The target is the acyl carrier protein from Thermotoga.

Target sequence: MGGLHVERKKLMAKFVEIASEKMGKDLETVDEENTFEELGFDSIDVIDLVMFFEDEFALRIEDEEISKIRKVKDLIDIVIKKLEEIDDEVSEG

Starting nanobody, numbered sequentially along the chain: EVQLVESGGGVVQPGGSLRLSCAASGFTGSILIMYWYRQAAGIERELIASIHSSGNTYYVDSVKGRFTISRDNSENTMYLQMNSLRAEDTGLYYCATYIEVDDKLLRVWGQGTLVTVSS

Predicted complex (target, then binder):
């Protein structure tokens, strides 16, 4: 599963990219276990971040899923899950 | 040891040009994104441009159209071509990137190179 490992690192890098470039966040250190609150994100920031990820990866993340996002890893896990669902649909189709 | 070293700063007239360089060494993997930050006196460092290993670029509005970021992956060097310089461009220019340490991303900085725009 080298591809999955590469994708988590790539998604972490994408998070930092979006946070810096589109949201003006100044992040020195990012751990997957950080809460968004610890990184200076309020609830509106998290919604905006999700929208940027949806656009970047052509995904849809449901409101119920967004409401459960507290840590950076929560967003990464959801994005990976959605990407795997797309791959599974193509494989079955 | 991971290092970023900036060079190319100097004193120029308004409307002039400078080319900054950032040489990266000691990295054990590919560098996905490299950044230029600027710090004017009494102000926090602010991101001004970035470049992804794919070649995709980002610029803040205040430098868009005047600055061009580029990179030479064969030498692990990033450049910032600064044209049409203005007095408000005066400041310390830092390059930065993120490295992975124990599953965390840690931002690392160069020492900075000074750009002074004055007549």
């Amino acid at each position: 599963m080298g591809g999955l490992h590469v994708e988590r690192k790539k998604l972490m890098a994408k998070f930092v990219e979006i946070a810096s470039e589109k949201m003006g966040k100044d992040l020195e250190t990012v751990d997957e276990e950080n809460t968004f609150e610890e990184l200076g994100f309020d609830s509106i920031d998290v919604i905006d971040l999700v929208m940027f990820f949806e656009d970047e990866f052509a995904l849809r993340i449901e409101d119920e899923e967004i409401s459960k996002i507290r840590k950076v890893k929560d967003l990464i896990d959801i994005v990976i899950k959605k990407l795997e669902e797309i791959d599974d649909e193509v494989s079955e189709g | 040891e991971v290092q970023l070293v900036e060079s190319g700063g100097g004193v120029v007239q308004p409307g002039g040009s400078l080319r900054l360089s950032c040489a990266a060494s000691g990295f054990t993997g590919s560098i996905l994104i490299m950044y230029w930050y600027r710090q004017a006196a009494g102000i926090e460092r602010e991101l001004i441009a970035s470049i992804h290993s794919s070649g995709n670029t980002y610029y803040v509005d205040s430098v868009k159209g005047r600055f061009t970021i580029s990179r030479d992956n064969s030498e692990n060097t990033m450049y910032l071509q600064m044209n049409s310089l203005r007095a408000e461009d005066t400041g310390l220019y830092y390059c930065a990137t993120y490295i992975e340490v124990d599953d965390k991303l840690l931002r690392v900085w160069g020492q900075g190179t000074l750009v002074t725009v004055s007549s």

All structures and changes in binding described here are computed predictions, and none has been confirmed by measurement.

What happens when the starting nanobody, our first reference, goes from K to F at position 104?

Result: The mutant comes out far behind in the prediction. K104, in the CDR3 loop, lies against target T29 and D31 and forms a salt bridge with D31. Phenylalanine has no charge to offer that aspartate, which may be why the mutant cannot be placed reliably on the target.

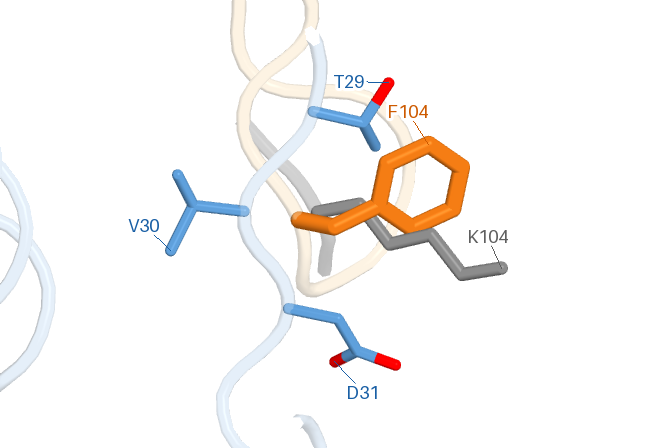
K to F at position 104, with the old side chain gray, the new one orange, and target T29, V30 and D31 blue. Only one of the repeated predictions is pictured each time, with dashes for its possible hydrogen bonds; the text goes by what most predictions agree on, which may be fewer bonds.

How about H to W at position 52, together with L to Y at position 106?

Result: This pair also comes out far behind. H52 in CDR2 only grazes target E17, and L106 in CDR3 only grazes target E28 and T29. Larger rings might crowd the interface, but the mutant's placement is uncertain and neither mutation can be blamed alone.

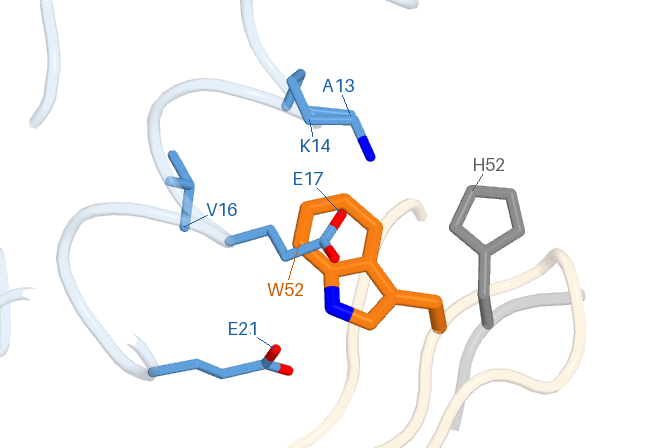
H to W at position 52, with target A13, K14, V16, E17 and E21.

What does Y to E at position 98 do?

Result: The prediction puts it far behind the reference. Y98 in CDR3 rests on target V16 and hydrogen bonds to the backbone of target L27. The new contacts are unclear, but glutamate probably suffers from losing the ring and bringing a charge to a hydrophobic spot.

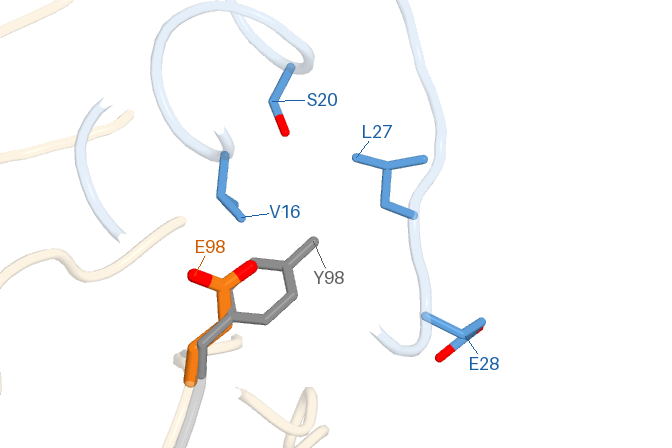
Y to E at position 98, overlaid on the reference pose, with target V16, S20, L27 and E28.

What if K to G at position 104 is combined with R to V at position 107?

Result: The combination lands far behind, with no dependable model of the complex. In the reference, R107 in CDR3 forms salt bridges with target D26 and E28, while K104 pairs with target D31. Removing both positive charges likely leaves this acidic loop poorly matched.

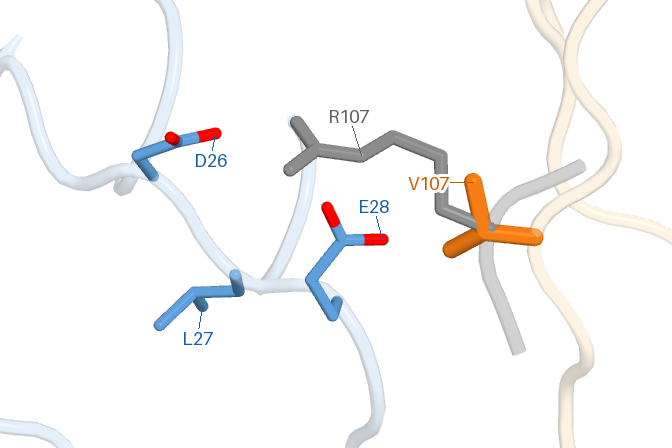
R to V at position 107, overlaid on the reference pose, with target D26, L27 and E28.

How do Y to L at position 35 and Y to R at position 58 fare together?

Result: They come out far behind in the prediction. Y35 in CDR1 brushes the target helix, whereas Y58 in CDR2 leans on target E21 and hydrogen bonds to its backbone. Arginine might seem a natural partner for glutamate, yet no convincing arrangement emerges. The loss of either ring could be responsible.

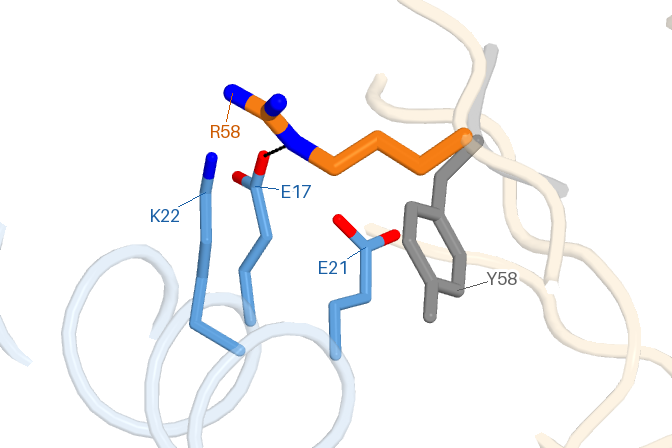
Y to R at position 58, with target E17, E21 and K22.

And if Y to R at position 58 is paired with Y to F at position 98?

Result: Again the mutant is far behind, and its position on the target is unresolved. Phenylalanine keeps the ring of Y98 but lacks the hydroxyl that can bond to the backbone of target L27. Both mutants carrying R58 fare poorly, which casts suspicion on it without isolating its effect.

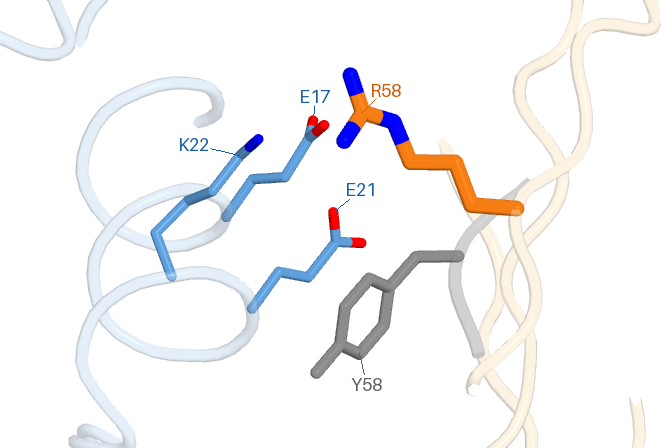
Target E17, E21 and K22 around the Y to R mutation at position 58.

What comes of K to P at position 104 plus R to A at position 107?

Result: In the prediction, this mutant falls far behind and finds no clear fit. Neither new residue can replace the salt bridges to target D26, E28 and D31. Proline may also distort CDR3 where its backbone bonds to the target's.

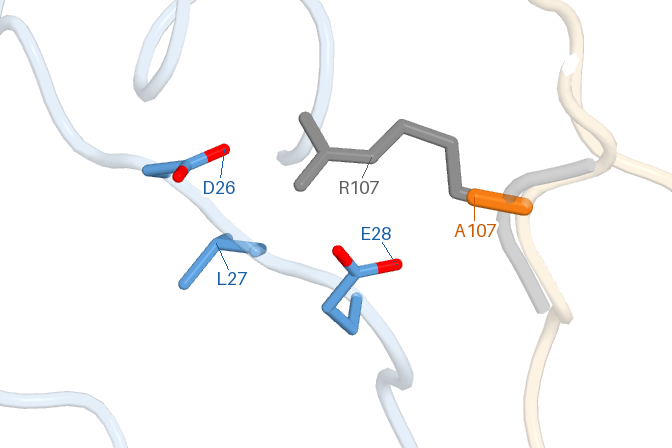
R to A at position 107, overlaid on the reference pose, with target D26, L27 and E28.

Where does L to I at position 105 leave the design?

Result: It comes out behind, though by less than the earlier mutants. L105 in CDR3 sits against target M12 and shares a backbone hydrogen bond with target V30. Isoleucine is also hydrophobic but branches closer to the backbone, so shape may matter here. The modelled complex is too uncertain to confirm that.

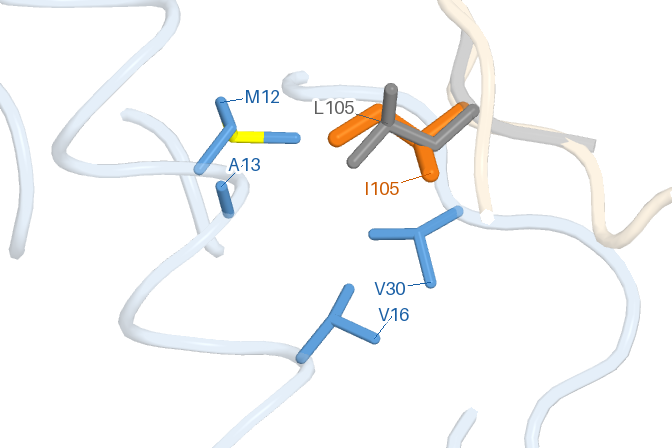
L to I at position 105, with target M12, A13, V16 and V30.

What is the effect of R to H at position 107?

Result: The mutant comes out far behind in the prediction, without a trustworthy placement. Histidine is shorter than arginine and mostly uncharged at neutral pH, so it probably cannot bridge target D26 and E28. This single mutation shows that position 107 matters even with K104 intact.

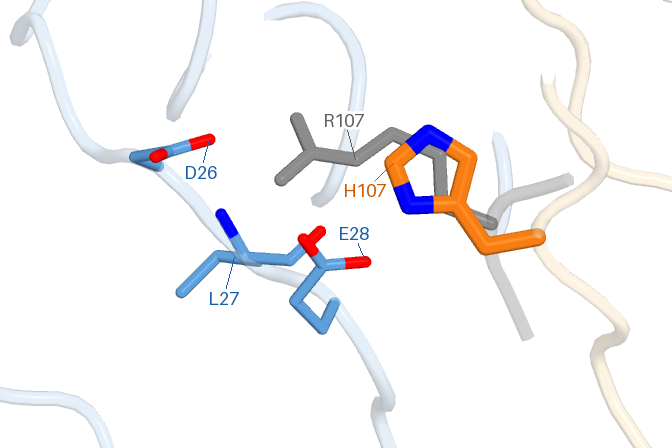
R to H at position 107, overlaid on the reference pose, with target D26, L27 and E28.

How does Y to W at position 98 compare?

Result: It trails far behind the reference. Tryptophan's contacts cannot be read with confidence, but it is bulkier than tyrosine and lacks the hydroxyl. Taken with the glutamate mutant, this suggests that the site needs both a fitting ring at target V16 and a well-placed donor for the backbone of target L27.

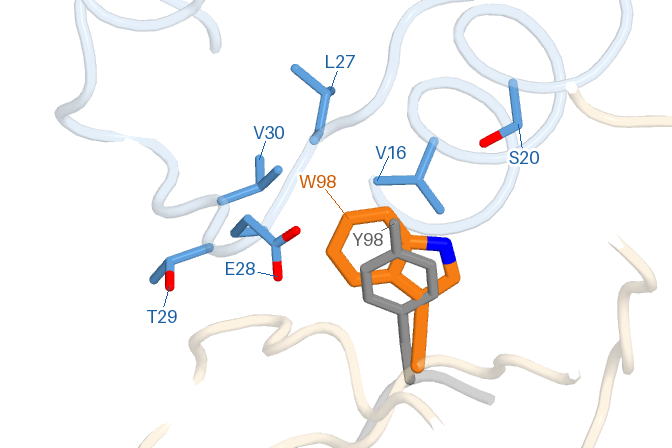
Y to W at position 98, with target V16, S20 and L27 through V30.

What about S to F at position 50?

Result: The prediction leaves it far behind. The small S50 in CDR2 hydrogen bonds to target E21. Phenylalanine cannot make that bond and may not have room, either of which could explain why no well-defined complex appears.

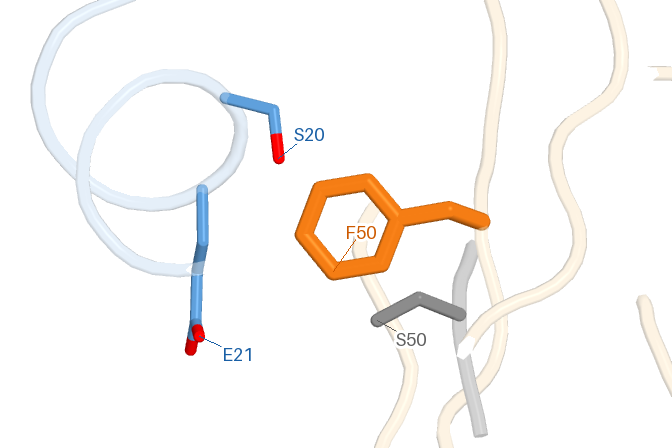
S to F at position 50, with target S20 and E21.

What follows from L to P at position 32 with L to E at position 106?

Result: The pair comes out far behind, so the starting design is still the reference. L32 in CDR1 makes only glancing contact with target A13, as does L106 with target E28 and T29. These contacts explain little, and the new ones are uncertain. Proline may disturb CDR1, but it is not tested alone.

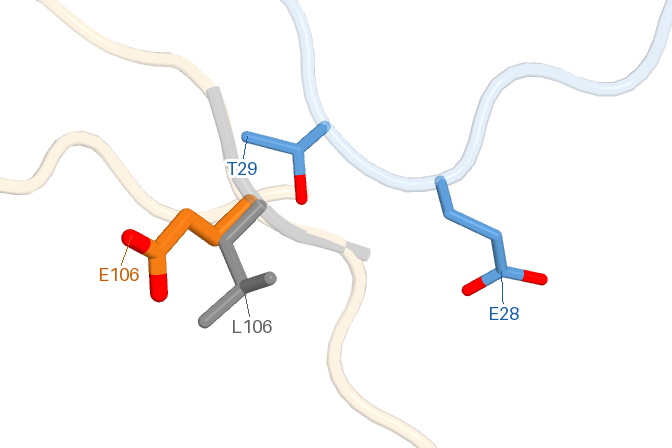
L to E at position 106, with target E28 and T29.

What does G to F at position 29 do?

Result: The mutant comes out ahead in the prediction and becomes the reference. Neither glycine nor phenylalanine at this CDR1 position touches the target consistently, so the contacts do not explain the gain.

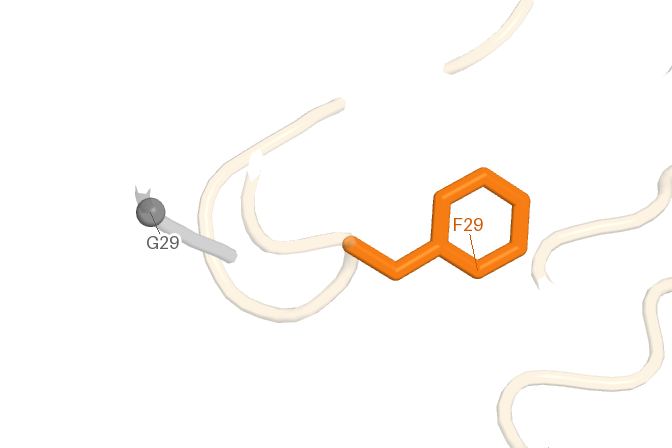
G to F at position 29, with the old binder overlaid on the new pose and no target residue close enough to draw.

With F29 in place, how does I to V at position 33 fare?

Result: It comes out ahead, and V33 joins the reference. I33 in CDR1 presses against target E17, which the shorter valine hardly reaches. Meanwhile, binder H52 gains a hydrogen bond to target E21. Trimming a hydrophobic side chain may let polar groups settle closer to this acidic stretch of helix.

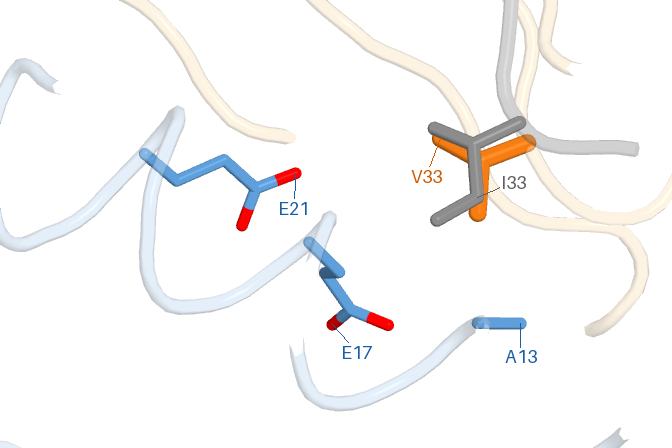
I to V at position 33, with target A13, E17 and E21.

What if this reference takes E to D at position 100 and L to E at position 106?

Result: The prediction puts the pair ahead, and both are carried forward. D100 in CDR3 keeps the packing and salt bridge that E100 makes with target K9, using a shorter side chain. E106 rests against target T29, which leucine only skims, and binder L105 gains contact with target A13. Neither mutation can take sole credit, but E106 is tolerated here, hinting that proline was the trouble in its earlier pairing.

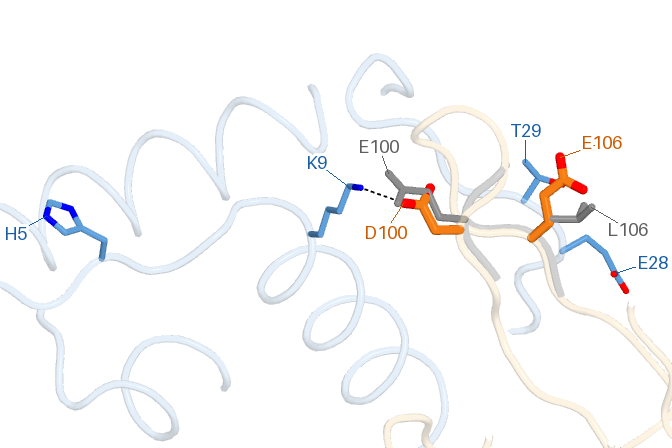
E to D at position 100 and L to E at position 106, with target H5, K9, E28 and T29.

What happens with L to N at position 105 and E to Q at position 106?

Result: This mutant comes out far behind in the prediction and is dropped. L105 covers target M12, A13 and V16, a hydrophobic patch that polar asparagine would probably suit poorly. Glutamine also removes the charge beside target T29. With both changed and no reliable pose, their effects cannot be separated.

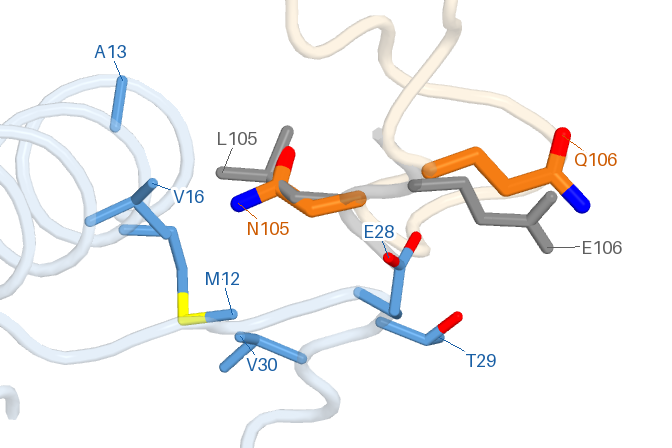
L to N at position 105 and E to Q at position 106, overlaid on the reference pose, with target M12, A13, V16 and E28 through V30.

The best design of the series carries G to F at position 29, I to V at position 33, E to D at position 100 and L to E at position 106. It comes out far ahead of the start in the prediction, with a confidently modelled interface.

Final sequence: EVQLVESGGGVVQPGGSLRLSCAASGFTFSILVMYWYRQAAGIERELIASIHSSGNTYYVDSVKGRFTISRDNSENTMYLQMNSLRAEDTGLYYCATYIDVDDKLERVWGQGTLVTVSS

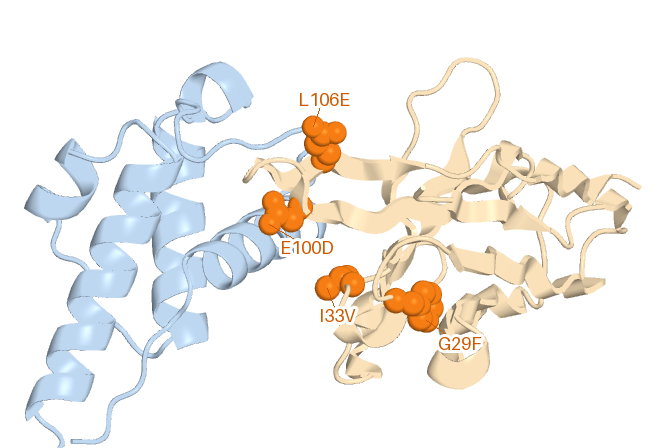
The whole final complex, with the target pale blue, the binder pale orange and the side chains that differ from the start as orange spheres.

Along the target's acidic loop, the predictions favor positive charge from the binder: lysine at 104 for target D31, and arginine at 107 for target D26 and E28. Backbone hydrogen bonds from binder L105 and R107 line CDR3 up with that loop, and framework W109 adds a bond to target E28. On the hydrophobic patch, they favor leucine at 105 and tyrosine at 98, which also bonds to the loop's backbone.

Along the target helix, the favored binder meets target E21 with hydrogen bonds from a small S50, H52 and an aromatic Y58, with framework L47 packed alongside. H52 also bonds to target E17, and an acidic residue at 100 pairs with target K9. Valine is preferred to isoleucine at 33 and phenylalanine to glycine at 29, while D100 and E106 are supported as a pair.

The predictions argue against removing the positive charges at 104 and 107, putting a bulky ring at 50, or replacing Y98 or L105, even with close chemical relatives.